A leucine sat on one helix of the target, a greasy side chain with an arginine about a turn away on either side. The target was a STAS domain-containing protein from Streptomyces, and the binder a 68-residue minibinder. Every structure and outcome here was computed by a structural model, plausible but never checked by measurement.

Target sequence: MVRLSGEITAKNAERVSEDLLDALVTHPRVLEVDLQRVTYMNSDGGRAFLSTLRQARLHGTRIIVTHTSANASITFQRLGLTQLLDIHEEGAPENGTPDGRSP

Starting binder: QYNFFGISMDKLIKEIRAMGSPEEAARAAKAFIDEEQKNPNGYSKEDIDLLKDVFEIVIEEIKEREKQ

Modelled complex:
Amino acid sequence: MVRLSGEITAKNAERVSEDLLDALVTHPRVLEVDLQRVTYMNSDGGRAFLSTLRQARLHGTRIIVTHTSANASITFQRLGLTQLLDIHEEGAPENGTPDGRSP
Amino acid sequence: QYNFFGISMDKLIKEIRAMGSPEEAARAAKAFIDEEQKNPNGYSKEDIDLLKDVFEIVIEEIKEREKQ
């Protein structure tokens, strides 16, 4: 598990990416990224996840992002990352699995 | 946070991922990027640059899916 904190922007996106990539070295089945302490994230912050997404696909690793704030969730949604990451907002429904049944 | 297609980016990516070919997906992705760059609607330059990479990941996913 990787815990991130503060503001994730262009100023630290490379460091965040390196931390996430380092967590993939062991080829985990799941990489959990905890954003509970993250107060702000913009598109440059979202970029920090791209190399990790590409590498995780090579390893067969699922990336789960937890405790996203409203700001971080909006950023992930705007950038289509919610379709590539399993995003779990605080208090949000967890409906990432396809459901072939009616309501 | 609706794009010029009248849907959220989340739904747009979901639709692109469901396309039957990587070529169709690439055309849809390019159409969005080109329109947004001409008529900005809430996406900054940083947003667009990242979206190009997101679309590339999705297109590669479709290519791999076809080979299985």

That leucine was the target's L50, lying between R47 and R54, with R57 further along. The binder's third helix ran beside them, while its first helix met the target's stretch from R78 to Q83. Each mutant was made from the best design so far, the incumbent, and compared with it.

The first mutant, D53->E, ranked level with the incumbent. The binder's D53, in the third helix, had rested against the target's L50. Glutamate kept that contact and reached the target's R47 for a salt bridge, but binder D47 left target L79. Gain and loss may have cancelled, and the aspartate stayed.

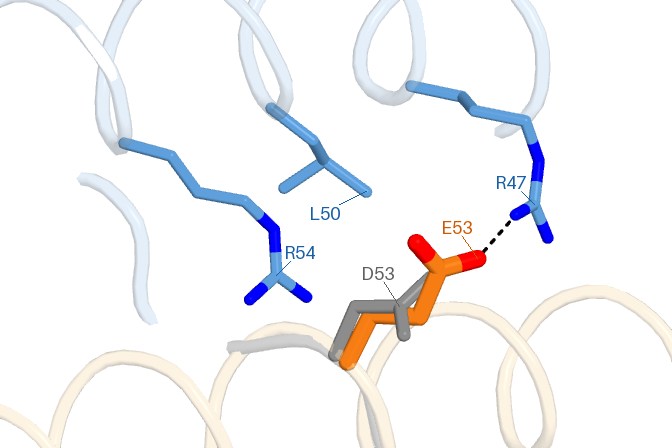
D53->E beside the target's R47, L50 and R54, with the old side chain gray, the new one orange and target residues blue. Each close-up shows one of several predicted models, with close polar atoms joined by dashes; some don't hold up in repeat predictions, and the text doesn't count them.

G42->D also scored about even and was not kept. This binder loop position only grazed the target's R78, as glycine or as aspartate, so the added charge formed no salt bridge.

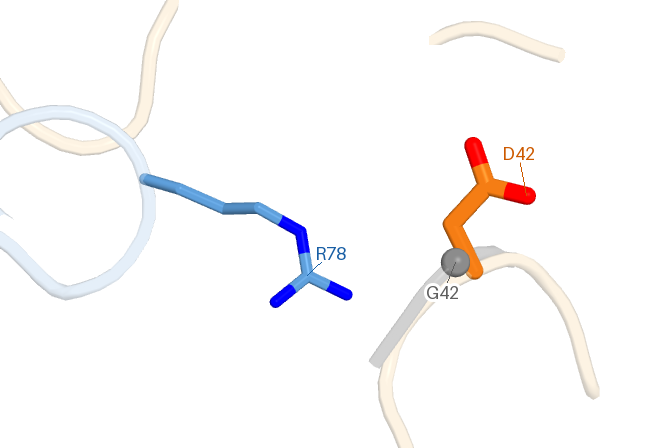
G42->D near the target's R78.

Q1->D/D49->E/L50->Q scored below the incumbent. Binder positions 1 and 49 were marginal to the interface, but the binder's own L50, in the third helix, had nestled among the target's G46, R47, L50 and L79. Glutamine lost G46, while binder I13 left target G80 and binder D47 lost its hydrogen bond to target S43. A polar amide probably suited that greasy spot poorly, though it was not tested alone.

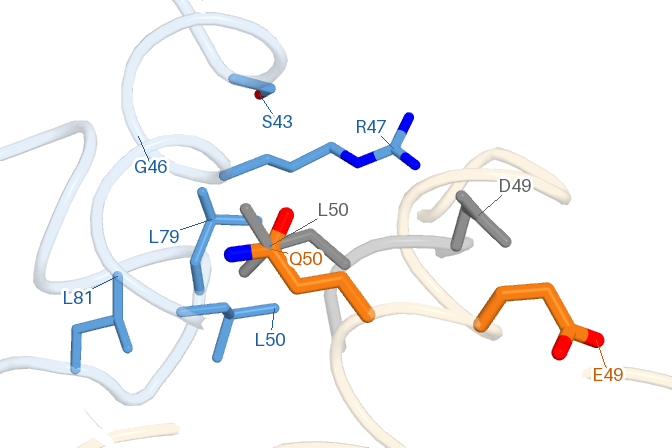
L50->Q and D49->E with the target's S43, G46, R47, L50, L79 and L81.

K14->A/E46->A/D47->S ranked far lower, and the model could not place it reliably. The binder's K14 had lain against target Q83, and its E46 had been peripheral. Its D47 had made a hydrogen bond to the target's S43 and a salt bridge with R78. Losing that carboxylate was a plausible cause, but the three replacements could not be separated.

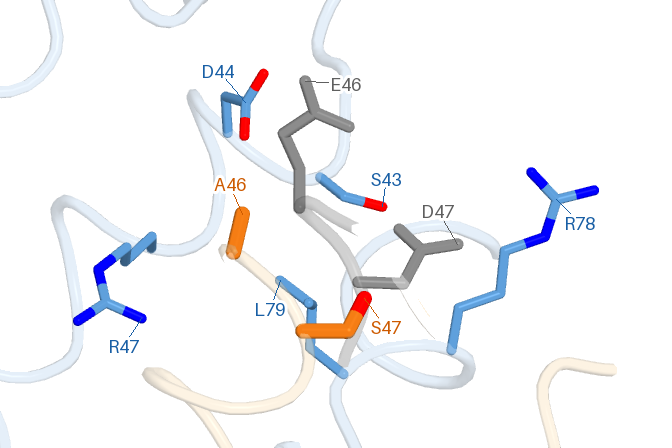
D47->S and E46->A with the target's S43, D44, R47, R78 and L79.

With K14->Y/L50->N/L51->F, the design ranked lower. Tyrosine still touched the target's Q83, and phenylalanine its L79. Asparagine hydrogen-bonded to the backbone of target L79 but gave up packing against it and G46. Binder D47 traded its bond to S43 for a salt bridge with target R47, and binder Y43 came away from target R78. The new polar contacts apparently did not repay these losses.

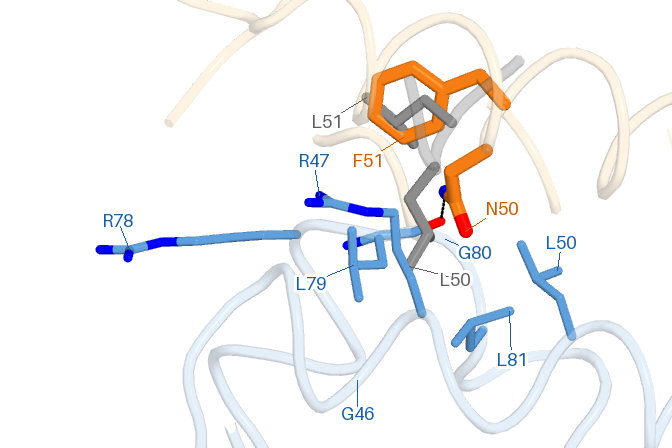
L50->N and L51->F with the target's G46, R47, L50 and R78 through L81.

D10->E/E56->R/E61->Y fell far below the incumbent, with no dependable binding mode. The binder's D10 had hydrogen-bonded to the target's T82 and Q83, and its E56 and E61 had paired with target R54 and R57. Removing two acids and adding a positive charge beside those arginines probably hurt, although no single replacement could be blamed.

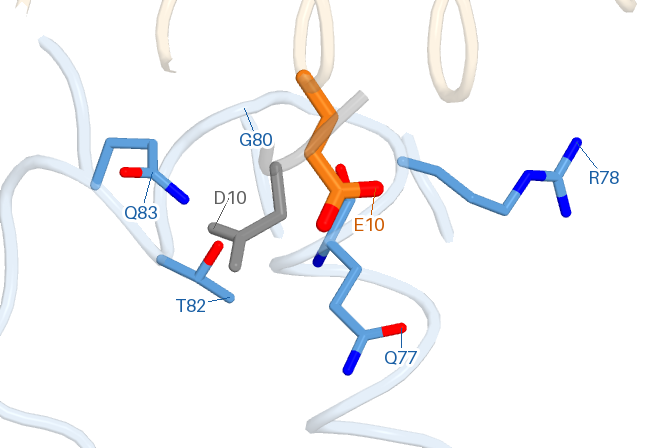
D10->E with the target's Q77, R78, G80, T82 and Q83.

I57->R on its own ranked far lower and left the binder's placement uncertain. The isoleucine, in the third helix, had packed against the target's R54, R57 and L84. Arginine stems offer a nonpolar surface, but their tips are positive and would likely repel another arginine.

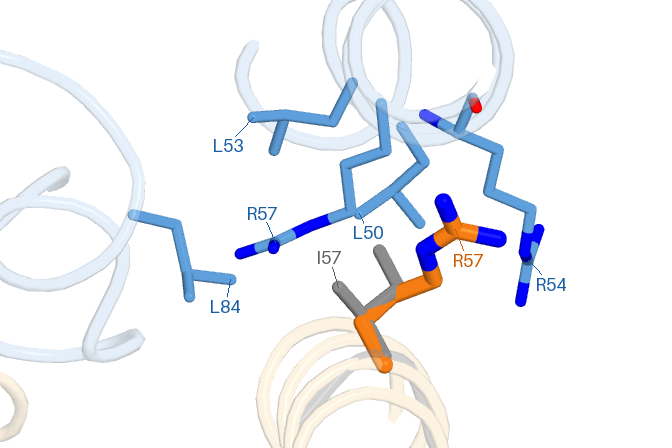
I57->R laid onto the earlier pose, with the target's L50, L53, R54, R57 and L84.

R17->E scored far below the incumbent as well, without a trustworthy complex. The binder's R17, in the first helix, sat near the like charge of target R57, so reversal might have seemed helpful. But it also hydrogen-bonded to the backbone of target Q83. Glutamate cannot donate to a backbone carbonyl, and that bond may have outweighed the repulsion.

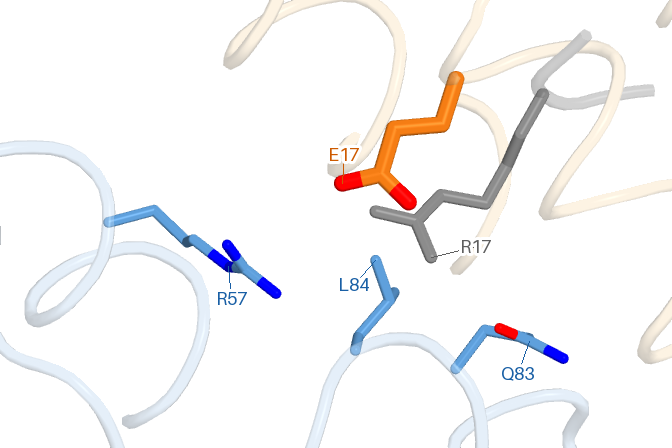
R17->E with the target's R57, Q83 and L84.

I57->Y scored above the incumbent and took its place. Tyrosine kept the isoleucine's contacts with the target's R54, R57 and L84, extended to L50 and L53, and added a backbone hydrogen bond with R57. Binder D53 no longer rested on target L50. A broad, uncharged ring seemed well suited to covering leucines and arginine stems together.

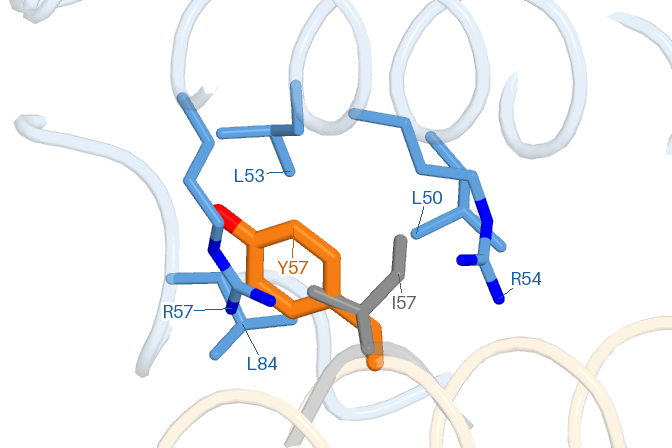
I57->Y with the target's L50, L53, R54, R57 and L84.

D53->E, tried again on this new incumbent, ranked far lower. Here the aspartate had a salt bridge with the target's R47 and a backbone hydrogen bond with R54. Glutamate held no lasting contact, the binder shifted, and its M9 and K14 lost their packing on the target. A replacement that had been harmless was now costly, perhaps because the tyrosine left less room for a longer side chain.

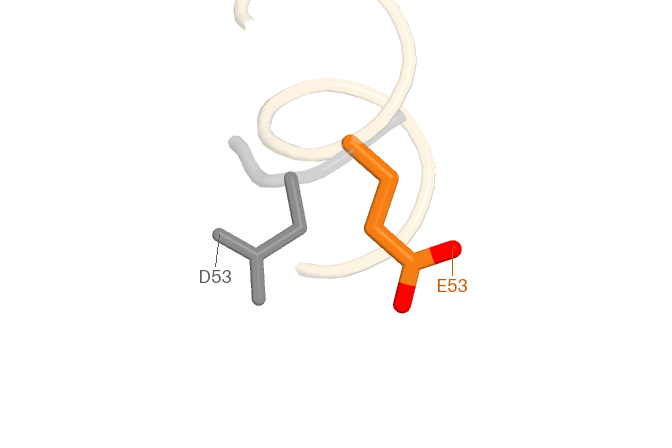
D53->E, with the old binder laid onto the new pose and no target residue near enough to draw.

R17->W landed far below the incumbent, and no convincing arrangement emerged. The binder's arginine had been bonding to the backbone of target Q83 and lying against Q83 and L84. Like glutamate, the rigid indole probably could not reproduce that long, flexible hydrogen-bond donor.

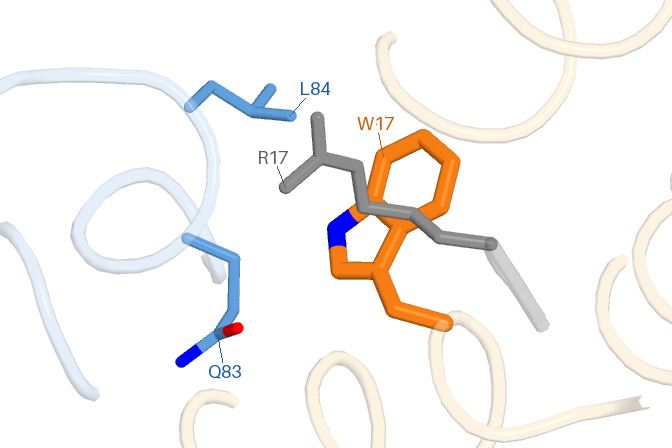
R17->W laid onto the earlier pose, with the target's Q83 and L84.

D10->N/I13->V/L51->M ranked higher, and all three replacements were carried forward. In the first helix, asparagine kept the hydrogen bond to target Q83 and exchanged packing on T82 for Q77, while valine still covered G80 and Q83. In the third, methionine stayed on target L79, and binder V54 newly reached target L81. These conservative changes may have let the helices settle more snugly, but the credit belonged to the set.

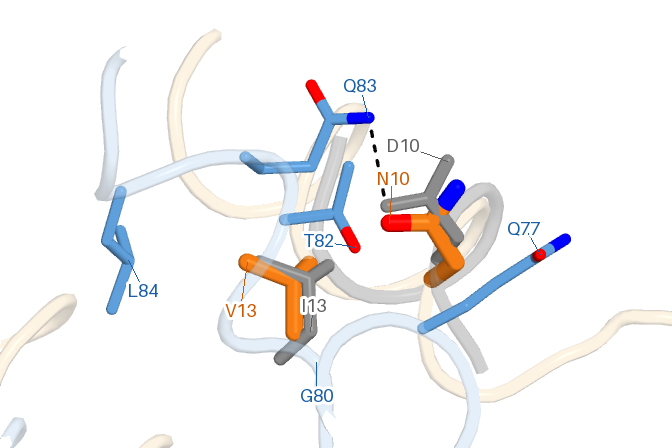
D10->N and I13->V with the target's Q77, G80, T82, Q83 and L84.

E46->I scored below the new incumbent. Either side chain at this third-helix position merely brushed the target's S43, so the contacts did not explain the drop.

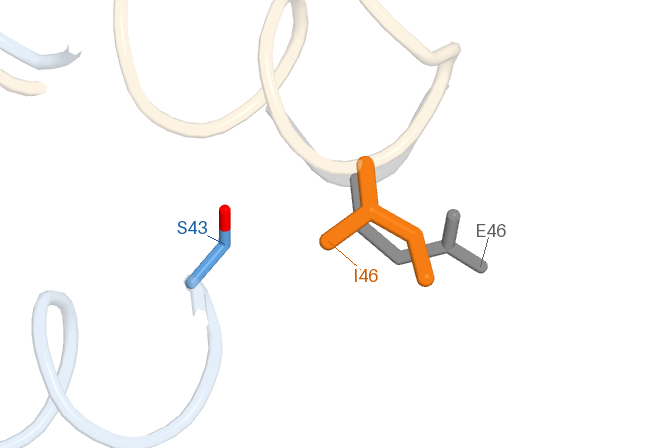
E46->I near the target's S43.

K14->R/E46->I/E61->L also ranked lower. Arginine lay against target Q83 as lysine had, isoleucine stayed marginal, and leucine packed on target R57, which E61 by now hardly reached. Binder D47 left target L79, and Y57 lost its backbone hydrogen bond. Since E46->I had been unfavorable alone, it may have accounted for the result.

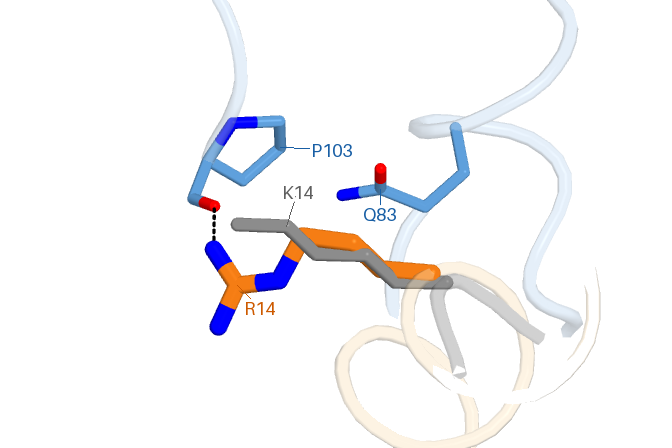
K14->R with the target's Q83 and P103.

L50->A scored far below the incumbent, and the model found no reliable fit. The binder's leucine had filled the space among the target's S43, G46, R47, L50 and L79, which a methyl group could hardly span. Together with the glutamine and asparagine mutants, this suggested a need for both bulk and nonpolar character.

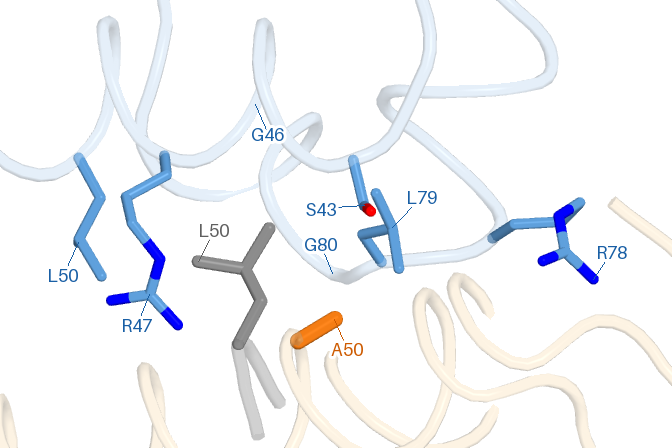
L50->A laid onto the earlier pose, with the target's S43, G46, R47, L50 and R78 through G80.

E61->L alone left the ranking about unchanged and was not adopted. Leucine packed against the target's R57, and binder E64 gained a salt bridge with that arginine, but Y57 lost its backbone bond to it. This edge of the interface seemed to tolerate either arrangement.

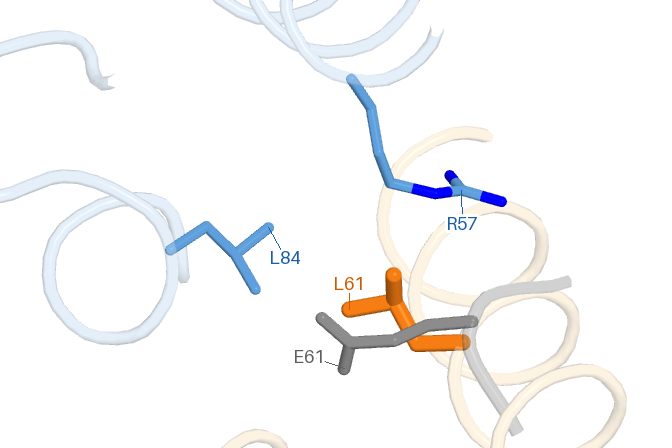
E61->L with the target's R57 and L84.

L50->A/K52->E/E61->L ranked far lower, again with no credible placement. The binder's K52 had made no persistent contact with the target, and E61->L had been neutral alone. Truncating the binder's L50 was therefore the likely cause, and the other replacements did not rescue it.

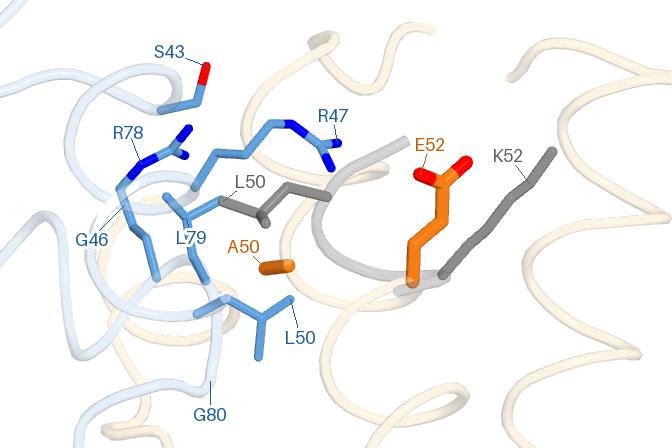
L50->A and K52->E laid onto the earlier pose, with the target's S43, G46, R47, L50 and R78 through G80.

The best design overall carried D10->N/I13->V/L51->M/I57->Y. It ranked far higher than the start, and its interface was predicted with confidence.

Final binder: QYNFFGISMNKLVKEIRAMGSPEEAARAAKAFIDEEQKNPNGYSKEDIDLMKDVFEYVIEEIKEREKQ

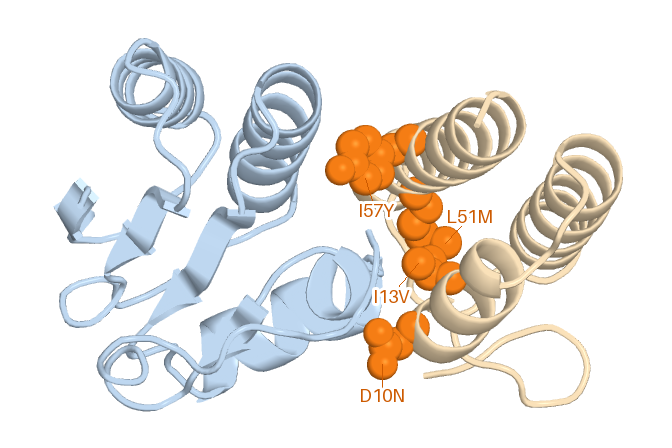
The whole final complex, with the target pale blue, the binder pale orange and the side chains that differ from the start as orange spheres.

For this target, the predictions favored a nonpolar center with acids around it. The binder's third helix needed a leucine-sized hydrophobe at position 50, against the target's G46, L50 and L79, and did best with tyrosine at 57, across L50, L53, L84 and the neighboring arginines. Binder M51 and V54 extended the packing to target L79 and L81. Around that center, binder D47 paired with target R78, the short D53 with R47, and E60 with R54 and R57.

On the other side, the predictions favored arginine at binder position 17 to reach the backbone of target Q83. It was supported by M9, N10, V13 and K14 along the target's Q77 to Q83 stretch, and by the loop residue Y43 on target R78. The binder changes to avoid were a small or polar residue at 50, a positive charge at 57, glutamate or tryptophan at 17, isoleucine at 46, and a longer acid at 53 once the tyrosine was in place.